Nanobody replacements against a Flavobacterium LuxR-family regulatory protein

The target, a LuxR-family regulatory protein from Flavobacterium, possibly a single domain: MESKSTKENQIHQIPAGLLLGDKRTEIFGCRTTKKTFFVTNGQTAHFNEICGKKKAQIFEQMLNDDAAIEDLKHLSQEEAIEKFAFCIYGAADHEADFCEEGELHKADNFICSNNCQCLKWKSKSITVDGIPLTAREIQIVTLMASDLADKQIASELNISESTLNTHKHNLFEKASVHSKSGLITKAINQKIIQ

The starting nanobody, numbered sequentially like the target: QVQLVESGGGLVQPGGSLRLSCAASGFTFEPYGMAWFRQAPGKEREGVSWLYTEYGVTTYVDSVKDRFTISRHNANNTVYLQMNMLKPEDTAIYYCAATESDTHRLTPDTADYWGQGTQVTVSS

Co-folded model of the target and the binder:
Amino acid sequence: MESKSTKENQIHQIPAGLLLGDKRTEIFGCRTTKKTFFVTNGQTAHFNEICGKKKAQIFEQMLNDDAAIEDLKHLSQEEAIEKFAFCIYGAADHEADFCEEGELHKADNFICSNNCQCLKWKSKSITVDGIPLTAREIQIVTLMASDLADKQIASELNISESTLNTHKHNLFEKASVHSKSGLITKAINQKIIQ
Amino acid sequence: QVQLVESGGGLVQPGGSLRLSCAASGFTFEPYGMAWFRQAPGKEREGVSWLYTEYGVTTYVDSVKDRFTISRHNANNTVYLQMNMLKPEDTAIYYCAATESDTHRLTPDTADYWGQGTQVTVSS
Repeated sequence: MESKSTKENQIHQIPAGLLLGDKRTEIFGCRTTKKTFFVTNGQTAHFNEICGKKKAQIFEQMLNDDAAIEDLKHLSQEEAIEKFAFCIYGAADHEADFCEEGELHKADNFICSNNCQCLKWKSKSITVDGIPLTAREIQIVTLMASDLADKQIASELNISESTLNTHKHNLFEKASVHSKSGLITKAINQKIIQ
Repeated sequence: QVQLVESGGGLVQPGGSLRLSCAASGFTFEPYGMAWFRQAPGKEREGVSWLYTEYGVTTYVDSVKDRFTISRHNANNTVYLQMNMLKPEDTAIYYCAATESDTHRLTPDTADYWGQGTQVTVSS
């Protein structure tokens, strides 16, 4: 997803598929219940009701993700597909997950929960200004948004403070920011953190 | 009793093609998935291609992608592996496997049924 921090992107954007006549499809989920839904052409339904062609595309993506298969192996196919869809596509936004023709698009940024196994899946592409973040970088940004001091962050990550400072420097360059505050602001605006 | 019978193996020159067949019988319910595995001399058995009966999804290991095609004949529950642009490293015994378990990917540990295998040899 392109980073757009204008008022049109943040305040007035309506999720894809929410309005009658918008035949694109958007997947979204509830973090509390872990249930997954979709909306298309003004109608919302449970994920299990999504058409087979769309579900097959999500299943195929999951099957090409070895880490996801391993993490979800305890679930039935239907349960695994729904959980995968939640973790990858669970944010409701203006950028549809499926176009009107029913083709699945690349996922936008979405963190379904802190420390979720899905952060290691290759299908989980979290970017800042389109530049991919590693799982380690995502962990660091998440911890930097917490109330922890750098010493505590380094301890949580089992690294030295010197190593943490190197990661922070690389993050600031990658995100084109100059400070922790700048990084956190950009991360919030781009849905890298809540 | 469930039986899987492979056929179509043989000797072929590099760049050649073969079509393997796996005739499946004896299932009470349609299997959740069927797959081709292969085992080269001195190596562990590895997955090659998978077909999941729900939704018709197929997947492939990277080394055979765009060269091999798994398909199914619905009327006789026969699964095929079309192998094109064969390379010496494709030389192996190829096995058909199936599972009645509701699983996401067939592995040697999750397969319920195996065929006896068919030899594919690509001359160097």

All structures and binding effects here were computed, not measured, and may be mistaken.

Round 1. Tyr55Gln/Thr103Ile altered two binder loops. In CDR2, Tyr55 had rested against target Lys55, Ala56, Phe59 and Ile81 and hydrogen-bonded to Glu78; in CDR3, the Thr103 backbone had bonded to target Gln77. The pair was a large predicted loss for binding. No reliable complex emerged, so neither replacement could be singled out.

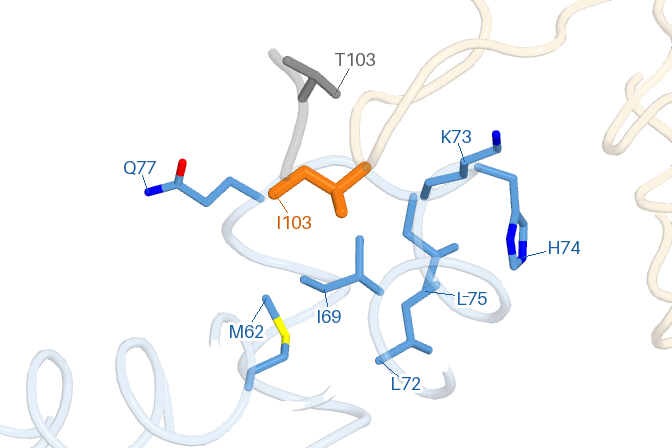
Thr103Ile near target Lys73, Leu75 and Gln77, with the old side chain gray, the new one orange and target residues blue. Each close-up shows one of several predicted models, with close polar atoms joined by dashes; the text counts only contacts that most of the models share.

Round 2. Tyr52Phe/His104Ile came next. Tyr52 had lain against target Phe59 and Leu63, while His104 had touched Met62, Ile69, Lys73 and Ala80 and bonded to the backbone of Leu72 and Leu75. Placed in the starting design, the pair seemed favorable to predicted binding and became the incumbent. Phe52 kept the same neighbors, and Ile104 traded the hydrogen bonds for packing on Met62, Ile69, Leu72, Lys73 and Gln77. Less polar side chains probably suited these largely hydrophobic surfaces.

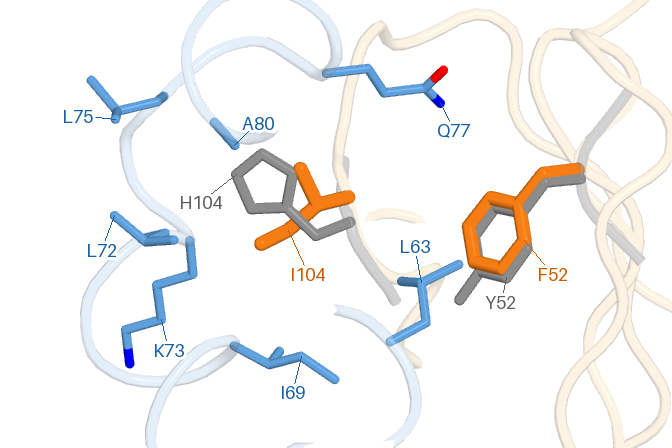
His104Ile and Tyr52Phe beside target Leu63, Ile69, Leu72 and Lys73.

Round 3. Tyr55Ser/Thr103Leu revisited the tyrosine lying on the target's Phe59 helix and the threonine bonded to Gln77. The variant was predicted to bind less strongly than the incumbent. Ser55 only grazed Ala56 and Phe59, Leu103 made faint contacts, and binder Asp102 lost its bond to the Gln77 backbone. Serine was presumably too small to cover the ring's footprint.

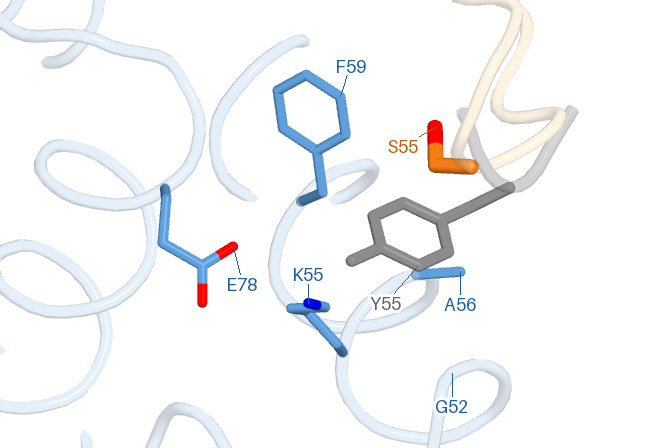
Tyr55Ser near target Lys55, Ala56, Phe59 and Glu78.

Round 4. Tyr55Ser/Asp102Glu/Ile104Val changed the same tyrosine, the aspartate touching target Ser76 and Gln77, and the isoleucine lying among Met62, Ile69 and Leu72. For modelled binding, the combination was harmful. Ser55 and Glu102 scarcely reached the target, and Val104 retained only Lys73. Thinner packing at all three sites was the likely cause.

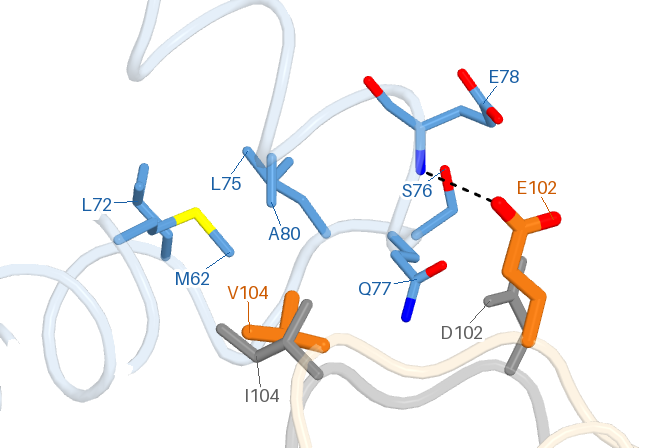
Ile104Val and Asp102Glu near target Met62, Leu72, Ser76 and Gln77.

Round 5. Phe52Val/Val57Tyr/Thr58Ala reshaped CDR2, where Phe52 had covered target Phe59 and Leu63, Val57 had met Ala56, Phe59 and Glu60, and Thr58 had brushed Glu60. All told, the variant was expected to bind far more weakly. It gave no trustworthy pose. Shrinking one packed side chain while enlarging another may have spoiled the fit.

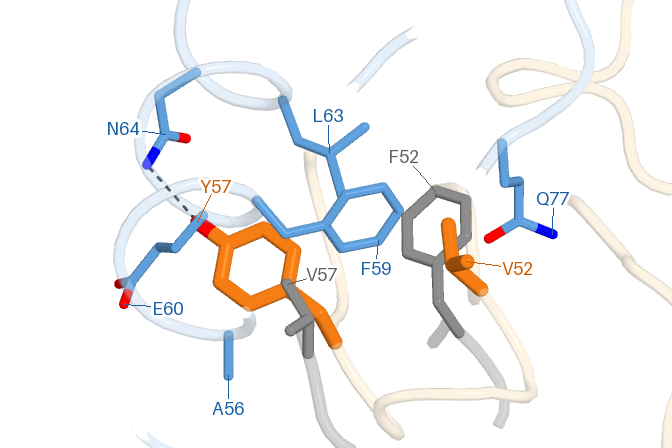
Val57Tyr and Phe52Val beside target Ala56, Phe59, Glu60 and Leu63.

Round 6. Tyr32Pro/Thr99Ile involved a CDR1 tyrosine that skimmed target Gln77 and a CDR3 threonine with no lasting contact. The pair was a predicted gain for binding and was carried forward. Neither new residue added contacts, but binder Tyr55 now reached Gln77 and Arg105 packed on Lys73. Asp102 exchanged its earlier bond to Gln77 for one between the two backbones. The effect was probably indirect, through loop shape.

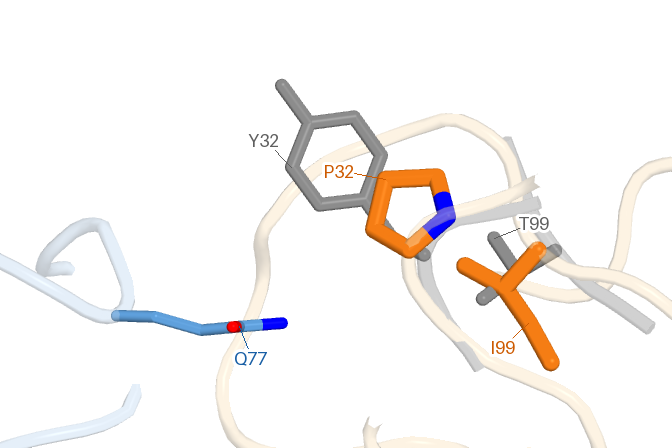
Tyr32Pro and Thr99Ile with target Gln77.

Round 7. Leu106Arg/Asp109Glu changed two CDR3 residues that had no steady hold on the target. In the incumbent, the pair appeared inconsequential for predicted binding and was not kept. Arg106 nevertheless bonded to the target Leu63 backbone and formed a salt bridge with Asp66, while Glu109 stayed clear. Exposed polar contacts may barely repay the cost of displacing water.

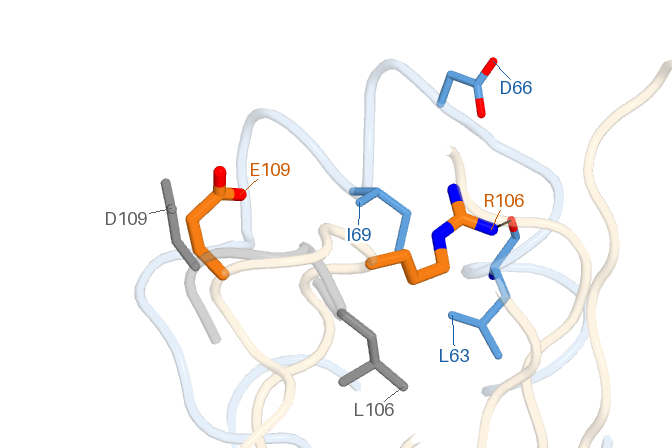
Leu106Arg and Asp109Glu with target Leu63, Asp66 and Ile69.

Round 8. Glu30Asp/Gly33Ile/Leu106Arg combined the same arginine with two CDR1 replacements, all at positions lacking stable target contact. This variant was computed to bind more strongly than the incumbent and succeeded it. Arg106 again bonded to the Leu63 backbone, Ile33 brushed Gln77, and Asp30 stayed clear. Binder Val57 left Leu63, and a like-charge approach between binder Arg105 and target Lys73 disappeared. Since arginine had brought no net gain in round 7, the CDR1 changes may have contributed, though the contacts did not settle this.

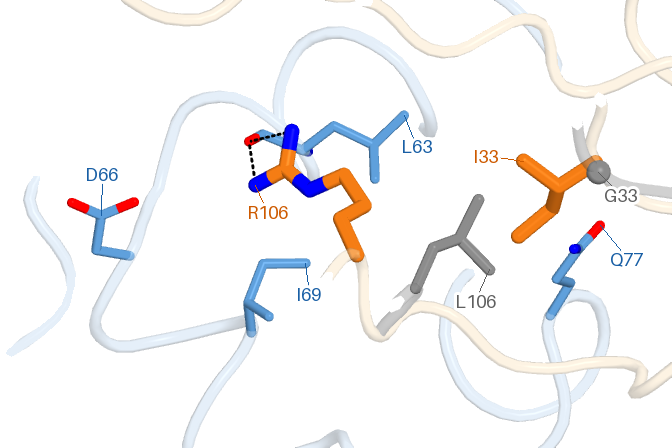
Leu106Arg and Gly33Ile near target Leu63, Asp66 and Gln77.

Round 9. Phe52Ile/Tyr55Phe/Asp102Asn altered three residues touching target Gln77. Phe52 had also covered Phe59 and Leu63, Tyr55 had met Lys55, Phe59 and Ile81, and Asp102 had touched Ser76. For predicted binding, the set was very harmful. Ile52 lost Gln77, Phe55 touched only Ala56 and Phe59, and the backbone bonds from binder positions 102 and 103 to Gln77 vanished. These modest chemical changes apparently combined to loosen the hold on that glutamine.

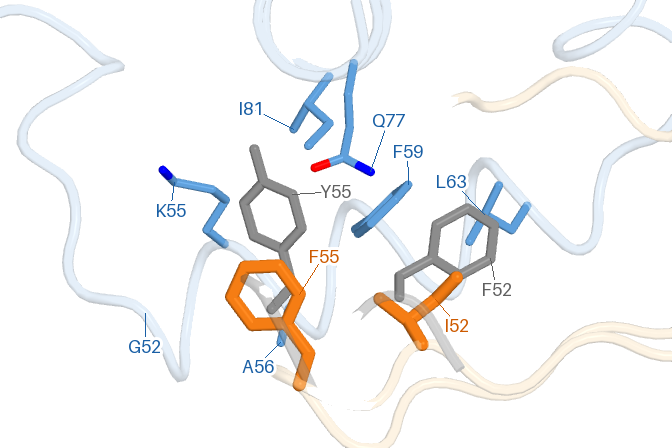
Tyr55Phe and Phe52Ile near target Lys55, Phe59, Leu63 and Gln77.

Round 10. Phe52Trp/Ile104Phe enlarged the residue on target Phe59 and Leu63 and the one nestled among Met62, Ile69, Leu72 and Ala80. Overall, the variant was modelled as binding more weakly. Trp52 gained a hydrogen bond to Gln77 and Phe104 additionally reached Phe59, but binder Asp102 lost its backbone bond, Tyr55 left Lys55 and Arg105 left Lys73. The bulkier rings may have displaced their neighbors.

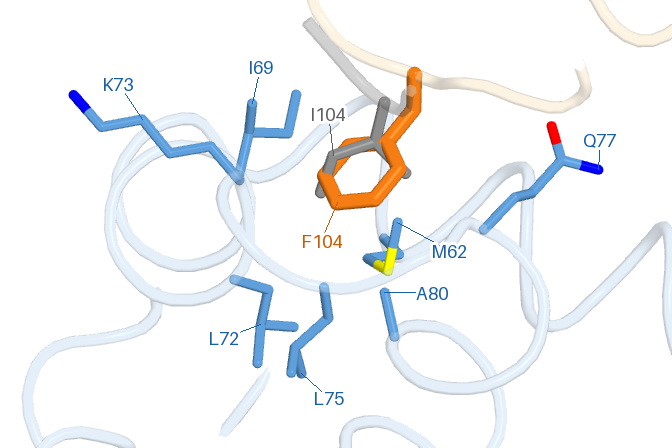
Ile104Phe among target Met62, Ile69, Leu72 and Ala80.

Round 11. Thr58Ile/Asp102Leu replaced a threonine grazing target Glu60 and the aspartate against Ser76 and Gln77. The pair amounted to a predicted loss for binding. Ile58 remained peripheral, and Leu102 kept the backbone bond but lost Ser76. Binder Arg106 gained a salt bridge with target Asp66, although binder Asp62 also approached that acid. A small polar residue plausibly suited the Ser76 loop better than leucine.

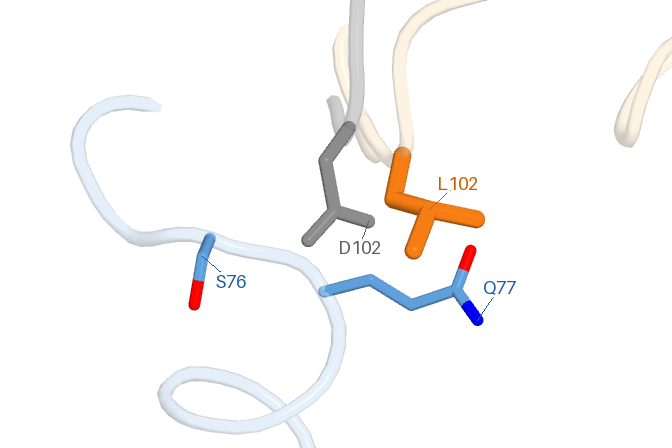
Asp102Leu beside target Ser76 and Gln77.

Round 12. Val57Ile/Asp102Gly lengthened the residue on target Ala56, Phe59 and Glu60 and removed the side chain beside Ser76. Set into the incumbent, the pair looked unfavorable to computed binding. Ile57 found no new partners, and Gly102 kept only the backbone bond. Binder Thr103 lost its bond to Gln77 and Ile104 left Ala80, suggesting that glycine had slackened CDR3.

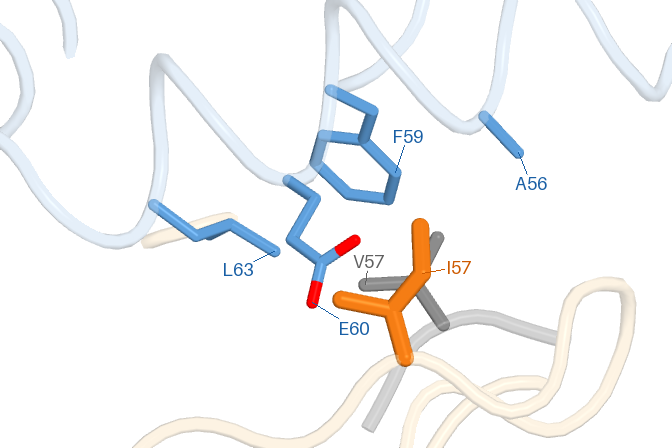
Val57Ile against target Ala56, Phe59, Glu60 and Leu63.

Round 13. Asp102Leu/Arg105Asp removed the charge beside target Ser76 and reversed the one lying against Lys73. The variant was predicted to bind less strongly than the incumbent. Asp105 still touched Lys73 but formed no salt bridge, despite the opposite charges. Leu102 again lost Ser76, and binder Thr103 no longer bonded to Gln77. As in round 11, the leucine may have been partly responsible.

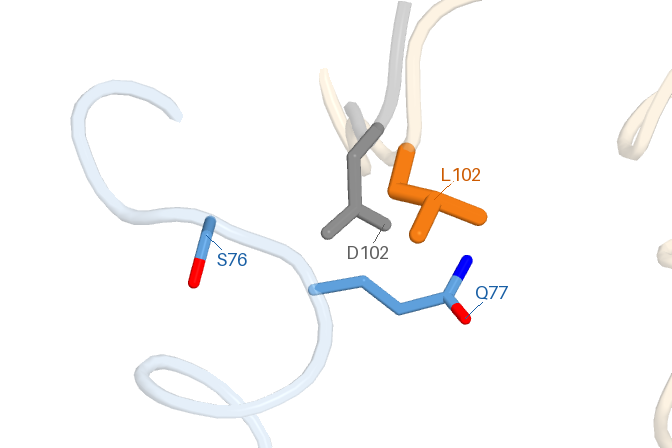
Asp102Leu with target Ser76 and Gln77.

Round 14. Pro32Thr/Asp102Glu/Arg105His changed the proline skimming target Gln77, the aspartate bonded to it and the arginine on Lys73. For expected binding, the combination was severely harmful. Thr32 and His105 kept their predecessors' contacts, but Glu102 only brushed Ser76 and Gln77. Hydrogen bonds from binder positions 102, 103 and 106 were lost, which pointed to a poorly seated CDR3.

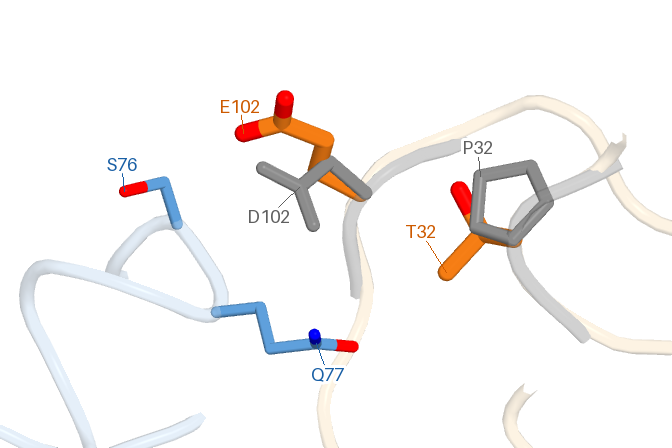
Asp102Glu and Pro32Thr near target Ser76 and Gln77.

Round 15. Phe52Tyr/Asp102Glu/Ile104Leu made conservative changes to the residues on target Phe59 and Leu63, beside Ser76, and in the hollow around Ile69. On balance, the variant was computed to bind more weakly. Tyr52 lost Gln77, the backbone bonds from positions 102 and 103 disappeared, and Leu104 touched only Met62 and Lys73. Leucine matches isoleucine in size, so branching may have mattered, though the other replacements clouded the comparison.

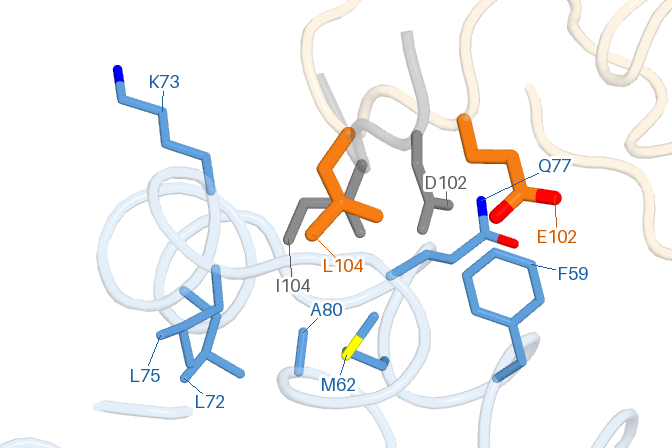
Ile104Leu and Asp102Glu near target Met62, Leu72, Lys73 and Gln77.

Round 16. Tyr55His/Arg105Ser replaced the tyrosine spanning target Lys55, Phe59, Gln77 and Ile81 and the arginine on Lys73. The pair was a large predicted loss for binding. The nanobody adopted a different pose, with His55 bonded to the backbone of target Gly52 and Lys53, and Ser105 just grazing Leu63 and Gln77. The smaller side chains probably could not anchor the earlier arrangement.

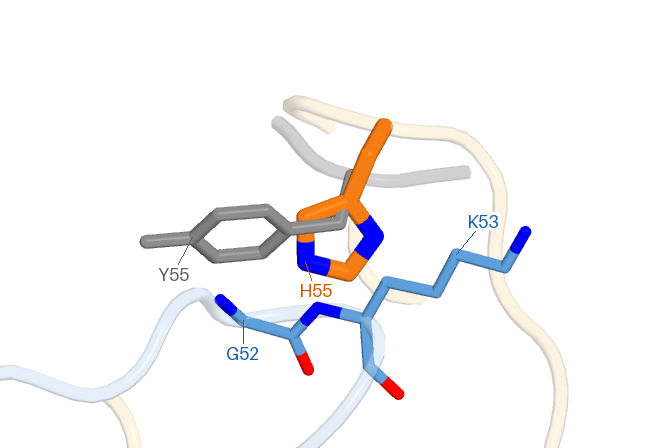
Tyr55His near target Gly52 and Lys53, with the old binder laid onto the new pose.

The best design was the incumbent from round 8, carrying Glu30Asp/Tyr32Pro/Gly33Ile/Tyr52Phe/Thr99Ile/His104Ile/Leu106Arg. It was predicted to bind far better than the starting nanobody, with moderate confidence in its interface.

Its sequence: QVQLVESGGGLVQPGGSLRLSCAASGFTFDPPIMAWFRQAPGKEREGVSWLFTEYGVTTYVDSVKDRFTISRHNANNTVYLQMNMLKPEDTAIYYCAAIESDTIRRTPDTADYWGQGTQVTVSS

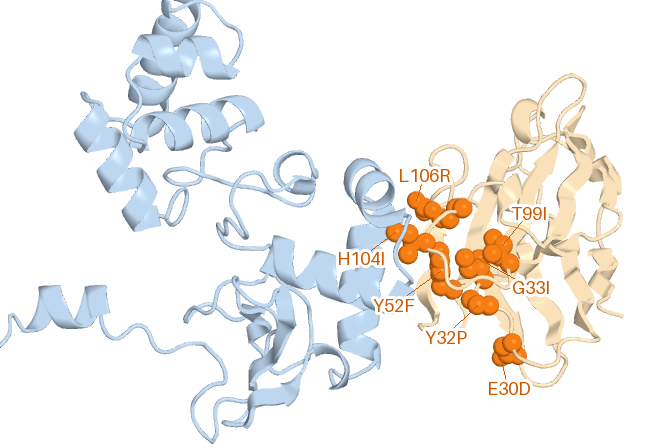
The final complex, with the target pale blue, the binder pale orange and side chains that differ from the start as orange spheres.

Because replacements always came in groups, preferences at single positions remained inferences. The predictions favored hydrophobic cover for the target's helices: binder Phe52, Tyr55 and a compact Val57 around Phe59, and Ile104 among Met62, Ile69, Leu72 and Ala80. At the target's Ser76 and Gln77, they favored a short Asp102 and the backbone bonds made by it and Thr103. Arg105 on Lys73 and Arg106 at the Leu63 backbone completed the interface, while Pro32, Ile33 and Ile99 may have helped shape the loops.

The predictions argued against replacing Tyr55 or Asp102, since every variant that did so fared worse, and against either shrinking or enlarging Phe52 and Ile104. They also favored a close fit over added polar contacts, as a new salt bridge to target Asp66 did not ensure a gain.